# Editing a minibinder against a Spy/CpxP family chaperone

The target is a Spy/CpxP family protein refolding chaperone from an unclassified Dysgonomonas.

Target sequence: MKKYLLLLILVIATFSVNAQQRKHGKKFDYEKFKKERADFIIKEVGLTNQEAKVFMPLCEELMRKKFELNRDVRKQSRDLNKKVNKTDRDYETVIDLSIENKAKEAQLEKEYYKRFKKVLSPQKIYKYQRAEMKFMKRTVKKD

Starting binder: MSEQAIRDFEVIDRALELIEERGLESENAGLLRQFAFRFGSSDDPEARAALRELAERVLREAA

Structure prediction before any mutation:
């Protein structure tokens, strides 16, 4: 059993209150984010325009599917955490779901990697993965 | 998975739920949604730390 899942079970008790939302900082500008990310990835990897046009939507699709799988596990873990008088069967259900979702995620990655290879060399696929990480870290550290 | 990774994901998940529940639209909330969408299942410690930093900013903004 992964500690990641057990901790999710323990953590998320949220009480939503219809409180006035506090004003903080600048609003998120999605178009600017999209442009900055695209420019960075294309330059960092050396993608041609045609490569980027075909590849980027595929990678986005994979990431969305992976995120939704992980969100499902987190929700089930949170629901278990709220339950009073948990049984061993309750824990088993969440554990089985987590393991099954990990297998689904790996299968998704295998399927999309086959599709990625039709568009990019393995070297460019590797560079793309690192460029995504580099972009996030750079963006978070901006002053 | 390390204990630090578990604690990091707790914070990240809490912030993501808060964004959804309250419709937060700040720059940090938007960035967290975008990067969690792409990196939410990553085992890379540096990716997780970046997500946690954004999450902490969101939680402070919403406090």
């Amino acid at each position: 059993m992964k500690k990641y899942l057990l901790l999710l079970i323990l953590v998320i008790a949220t009480f939503s209150v219809n409180a006035q939302q506090r004003k903080h900082g600048k609003k998120f500008d999605y178009e600017k984010f999209k442009k900055e990310r695209a420019d960075f990835i294309i330059k960092e990897v050396g993608l041609t325009n045609q490569e980027a046009k075909v590849f980027m939507p595929l990678c986005e699709e994979l990431m969305r599917k992976k995120f939704e799988l992980n969100r499902d596990v987190r929700k089930q873990s949170r629901d278990l955490n709220k339950k009073v008088n948990k049984t061993d069967r309750d824990y088993e259900t969440v554990i089985d779901l987590s393991i099954e979702n990990k297998a689904k995620e790996a299968q998704l990655e295998k399927e999309y990697y086959k599709r990625f290879k039709k568009v990019l060399s393995p070297q460019k696929i590797y560079k793309y993965q690192r460029a995504e990480m580099k972009f996030m870290k750079r963006t978070v550290k901006k002053d | 998975m390390s204990e630090q990774a578990i604690r990091d994901f707790e914070v990240i998940d809490r912030a993501l739920e808060l964004i959804e529940e309250r419709g937060l639209e700040s720059e940090n909330a938007g960035l967290l949604r975008q990067f969690a969408f792409r990196f939410g299942s990553s085992d890379d410690p540096e990716a997780r730390a970046a997500l946690r930093e954004l999450a902490e900013r969101v939680l402070r903004e919403a406090a």

All structures here are modeled, and every effect on binding is a prediction rather than a measurement.

## Helix 2 and its surroundings

The first mutant, Ile6→Glu + Glu21→Phe + Phe35→Asp + Phe39→Met, is predicted to bind far worse than the starting binder, which remains the working design. Binder positions 6 and 21 have no stable contacts to lose. Binder Phe35, on helix 2, originally rests against target Phe33, Phe135, Met136 and Thr139, and loop residue Phe39 against target Glu132, Met133 and Met136. The mutant cannot be placed reliably on the target. Putting charged Asp into that greasy patch is a plausible cause, though the edits are not tested separately.

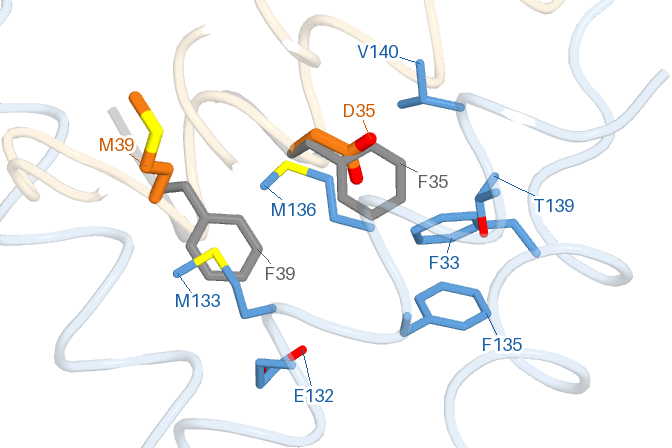
Phe35→Asp + Phe39→Met laid onto the earlier pose, with old side chains gray, new ones orange and target residues, including Phe33, Met133, Phe135 and Met136, blue. In every panel, a dashed line is a polar contact in that particular model; the text counts only contacts that most of the models share.

Given Glu61→Ser, the model expects essentially unaltered binding. Near the end of helix 3, binder Glu61 touches target His24 and shares a backbone hydrogen bond with it. Ser keeps neither contact and the pose shifts, so this attachment seems dispensable. The edit is not kept.

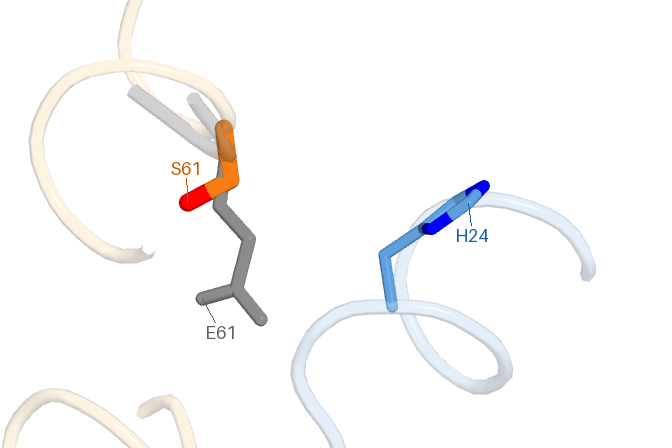
Glu61→Ser with target His24.

For Gln34→Thr, the predicted call is little change, and Gln stays. On helix 2, binder Gln34 lies against target Phe28, Tyr30 and Phe33, while the shorter Thr reaches only Phe33. The contacts do not explain why that loss costs so little.

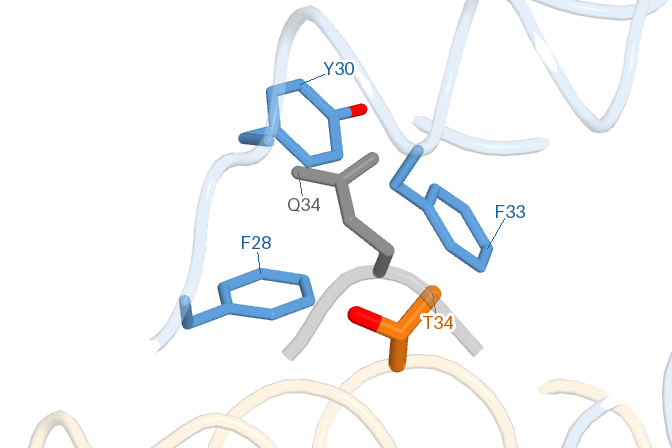
Gln34→Thr with target Phe28, Tyr30 and Phe33.

If Leu31→Tyr is applied, predicted binding goes up, and this mutant becomes the working design. Both side chains reach from helix 2 to target Phe28, Phe33 and Thr139, but a broad ring may fit those aromatic neighbors better. The pose also moves: binder Ser41 gains a hydrogen bond to target Asn70, and binder Glu46 stops packing against target Lys137.

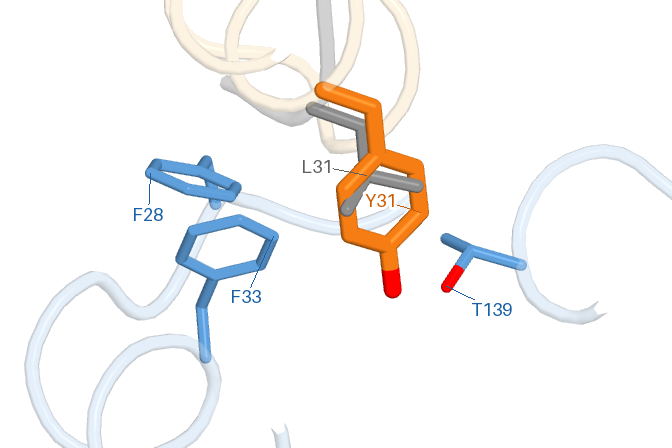
Leu31→Tyr with target Phe28, Phe33 and Thr139.

Glu25→Ser makes the binder no different in predicted binding and is set aside. In the loop before helix 2, binder Glu25 leans on target Lys27 and forms a salt bridge with it. Ser loses both contacts as the pose shifts, but retains the backbone hydrogen bond to target Phe28, which needs no particular side chain.

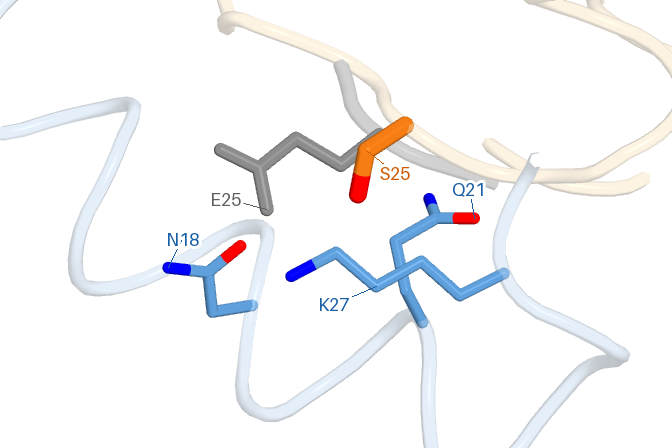
Glu25→Ser with target Asn18, Gln21 and Lys27.

With Phe37→Leu, the model expects similar binding, so Phe stays. Binder Phe37, on helix 2, spans target Glu60, Arg64 and Phe67, whereas Leu, in a shifted pose, meets only Phe67. That hydrophobic pairing may be the useful part.

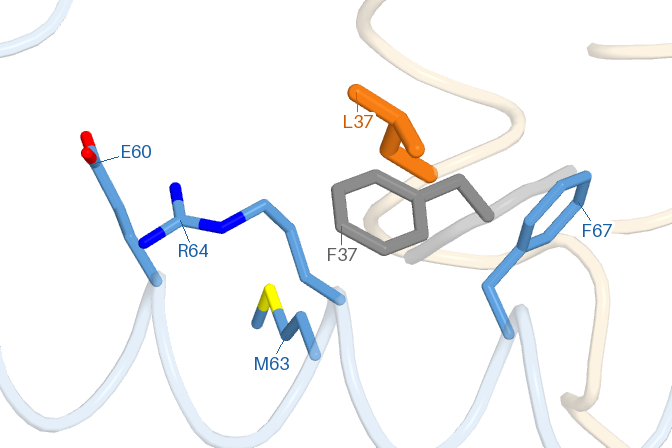
Phe37→Leu with target Glu60, Met63, Arg64 and Phe67.

For Glu17→Gln + Gln34→Pro + Glu46→Leu + Ala47→Val, the prediction is greatly reduced binding, and none is kept. Neutralizing binder positions 17 (helix 1) and 46 (helix 3) removes salt bridges to target Arg78 and Lys137. Binder Val47 adds target Met136 to its existing Met133 contact, while Pro34 retains only target Phe33. Thr tolerates that same loss, but proline lacks a backbone NH and may distort helix 2. The pose shifts, and no single edit can be blamed.

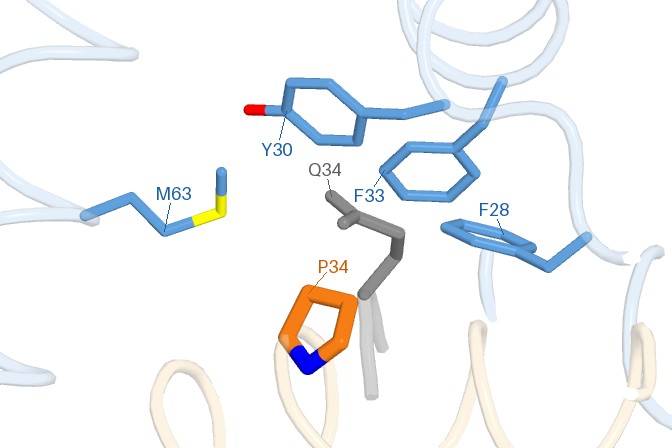
Gln34→Pro with target Phe28, Tyr30, Phe33 and Met63.

Under Glu27→Asn, predicted binding stays flat, and the working design stands. At the start of helix 2, binder residue 27 stops packing against target Lys26 but keeps their backbone hydrogen bond. As at position 25, the side chain appears to matter little.

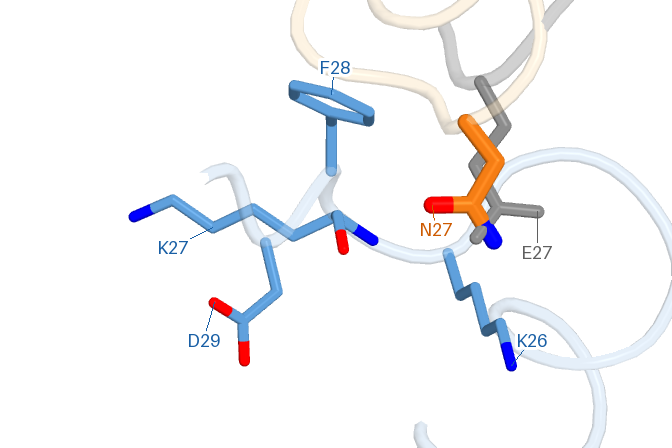
Glu27→Asn with target Lys26, Lys27, Phe28 and Asp29.

## Helix 1 and the target's arginines

Asp13→Ile + Glu17→Ala + Ala36→Glu + Ala50→Ser is predicted to make binding worse and is dropped. Binder Asp13 and Glu17 form salt bridges with target Arg74 and Arg78, and their replacements make no lasting contact. In the shifted pose, binder Glu36 picks up target Arg74, where Ala only grazed target Phe67. Binder Ser50 touches target Val140 as well as Met136. One new salt bridge may not repay the two lost, although the other edits could also contribute.

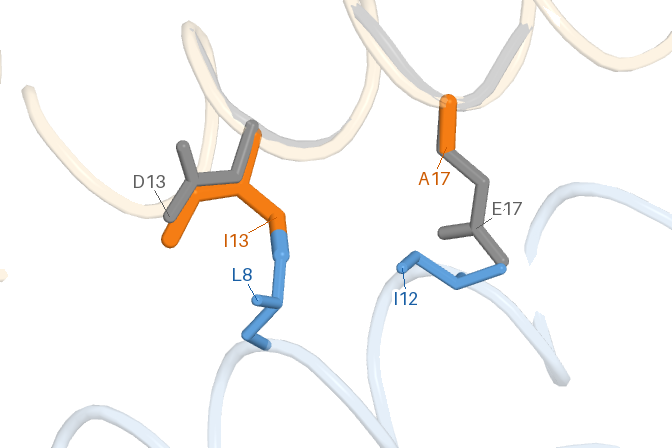
Asp13→Ile + Glu17→Ala, with the old binder laid onto the new pose and target Leu8 and Ile12 drawn.

Given Glu17→Asp, the model expects improved binding, and the edit joins Tyr31 in the working design. The side chain keeps its charge but is one carbon shorter, and its salt bridge moves from target Arg78 to Arg71. Binder Asp13 now packs against target Arg78, and binder Leu16 against target Arg71. The shorter acid may let helix 1 settle more snugly along these arginines.

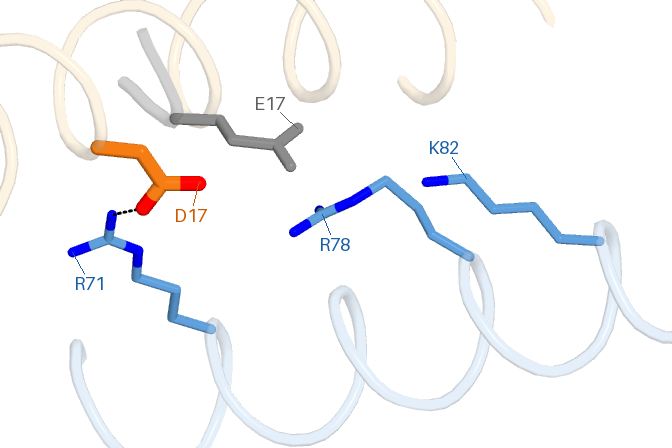
Glu17→Asp with target Arg71, Arg78 and Lys82.

## The middle of the interface

For Arg33→Phe + Gln34→Met + Arg38→Ile + Ala50→Tyr, the predicted call is enhanced binding, and all four enter the working design. On helix 2, binder Arg33 only brushes target Phe28, whereas its replacement lies against target Phe67 and Arg71. Binder Met34 keeps Gln's three aromatic partners and adds target Phe67. Binder Ile38 meets target Met63, giving up salt bridges to target Glu60 and Glu132 but escaping the like charge of target Arg37.

On helix 3, binder Tyr50 covers target Met133, Met136, Lys137 and Val140, where Ala reached only Met136. The pose shifts, and binder Asp17 gains a salt bridge to target Arg74. Burying more hydrophobic surface is a likely explanation, but the credit belongs to the set.

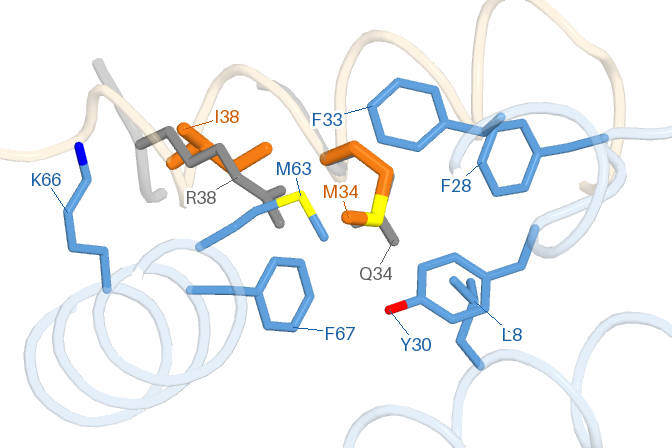
Gln34→Met + Arg38→Ile, with the old binder laid onto the new pose and target residues including Phe28, Tyr30, Phe33, Met63 and Phe67.

If Ser41→His is applied, predicted binding holds level, and Ser is retained. This binder loop residue loses its hydrogen bond to target Glu105, and His finds no regular partner. Binder Asp44 also leaves target Met133. Neither contact seems essential.

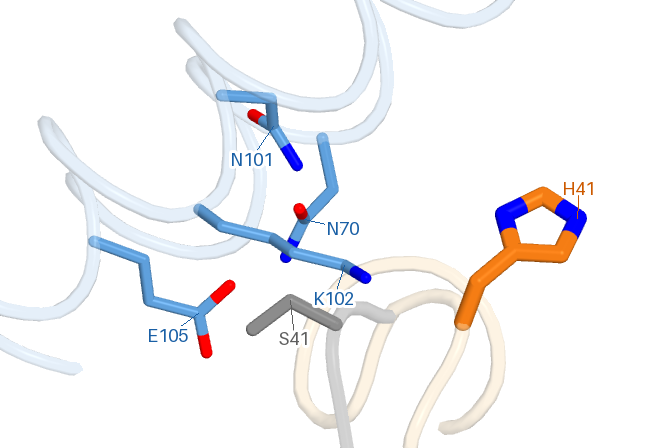
Ser41→His with target Asn70, Asn101, Lys102 and Glu105.

Phe35→Tyr lowers predicted binding, so the working design keeps Phe. Binder Tyr35 preserves the packing against target Phe33, Phe135, Met136 and Thr139 and adds a hydrogen bond to Thr139. Binder Asp44 again leaves target Met133, but the previous mutant tolerates that. Perhaps the hydroxyl crowds the site, or costs more to strip of water than its new bond returns.

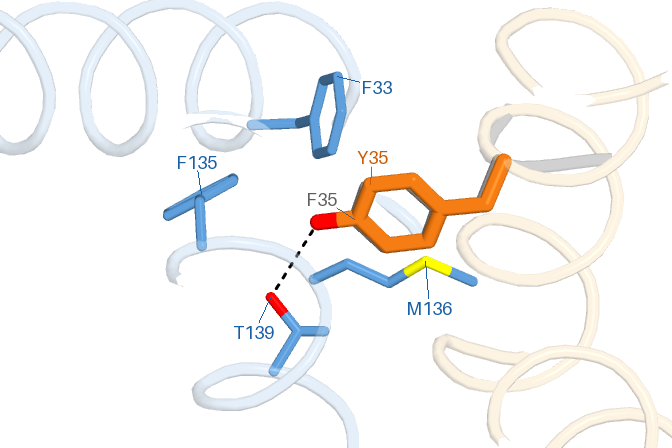
Phe35→Tyr with target Phe33, Phe135, Met136 and Thr139.

## The flanks of the interface

Given Arg57→Lys, the model expects much the same binding, and Arg stays. On helix 3, both residues donate a hydrogen bond to the backbone of target Val140. Lys loses Arg's packing on target Val140 and Asp143 and its salt bridge to Asp143. A new bridge between binder Glu53 and target Lys141 may compensate.

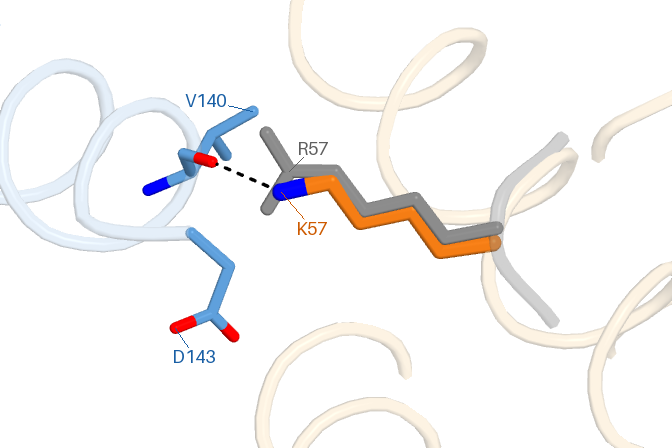
Arg57→Lys with target Val140 and Asp143.

For Leu16→Val, the predicted call is no real change, and the edit is left out. Either side chain reaches from helix 1 to target Arg74, so the smaller one seems sufficient. Binder Glu21 gains a salt bridge to target Arg78 without evident benefit.

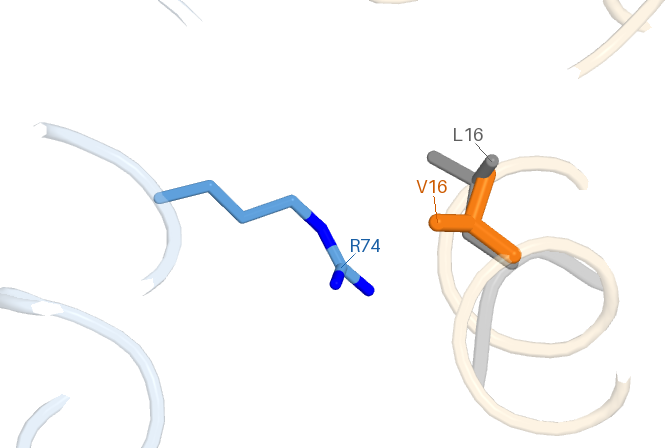
Leu16→Val with target Arg74.

If Glu20→Asp + Glu25→Arg + Phe35→Met + Ala47→Glu is applied, predicted binding falls steeply, and the working design is unchanged. The acid at binder position 20 switches from target Arg71 to Arg74. Binder Arg25 keeps the backbone bond to target Phe28 but brings positive charge to a lysine-rich target loop. Binder Met35 loses target Thr139 and lacks a ring for its aromatic neighbors. Binder Glu47 sets a charge against target Met133 and Met136, where Ala touched only Met133. Any of these could contribute.

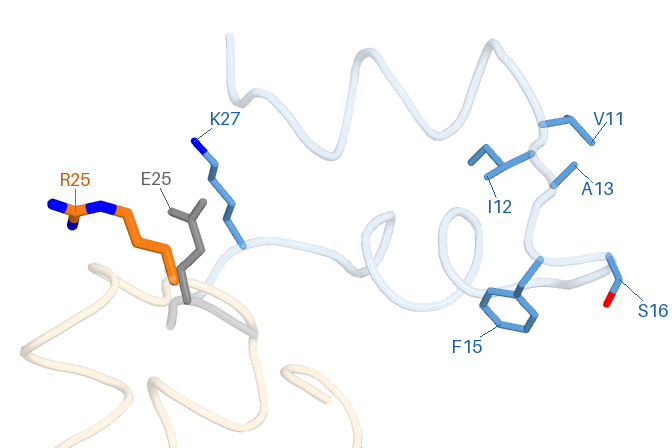
Glu25→Arg with target residues including Phe15, Ser16 and Lys27.

## What the target wants

The best design overall carries Glu17→Asp + Leu31→Tyr + Arg33→Phe + Gln34→Met + Arg38→Ile + Ala50→Tyr. It is predicted to bind far better than the starting binder, with a confidently modeled interface.

Final binder: MSEQAIRDFEVIDRALDLIEERGLESENAGYLFMFAFIFGSSDDPEARAYLRELAERVLREAA

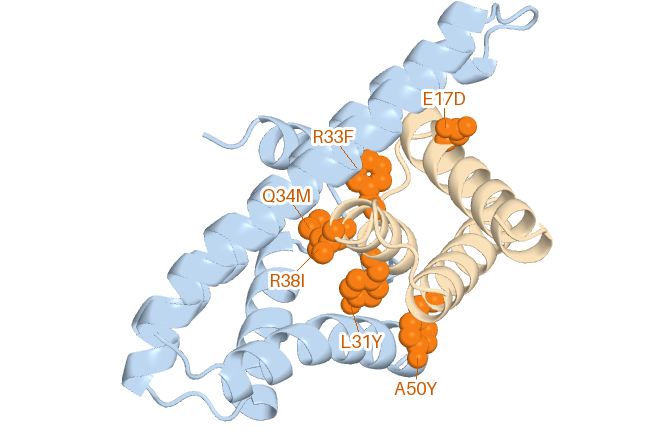
The final complex, with the target pale blue, the binder pale orange and side chains that differ from the start as orange spheres.

The predictions favor a broad hydrophobic center. Binder Tyr31, Met34 and Phe35 gather around target Phe33, while binder Phe33, Phe37 and Ile38 cover the stretch from target Met63 to Phe67. Binder Phe39 and Tyr50 lie over target Met133 and Met136. Position 31 prefers Tyr to Leu, but position 35 prefers Phe to every alternative tried, though only Tyr is tested alone. The choices at 33, 34, 38 and 50 are supported as a group.

On helix 1, the predictions favor acids at binder positions 13, 17 and 20 facing target Arg71, Arg74 and Arg78, with Asp preferred to Glu at 17. Binder positions 16, 25, 27, 41, 57 and 61 each tolerate the single substitution tried.

The predictions argue against a hydroxyl on the ring at binder position 35. On the weaker evidence of combined edits, they also discourage proline within helix 2, removing the helix 1 acids, and placing charges against the target's hydrophobic patches.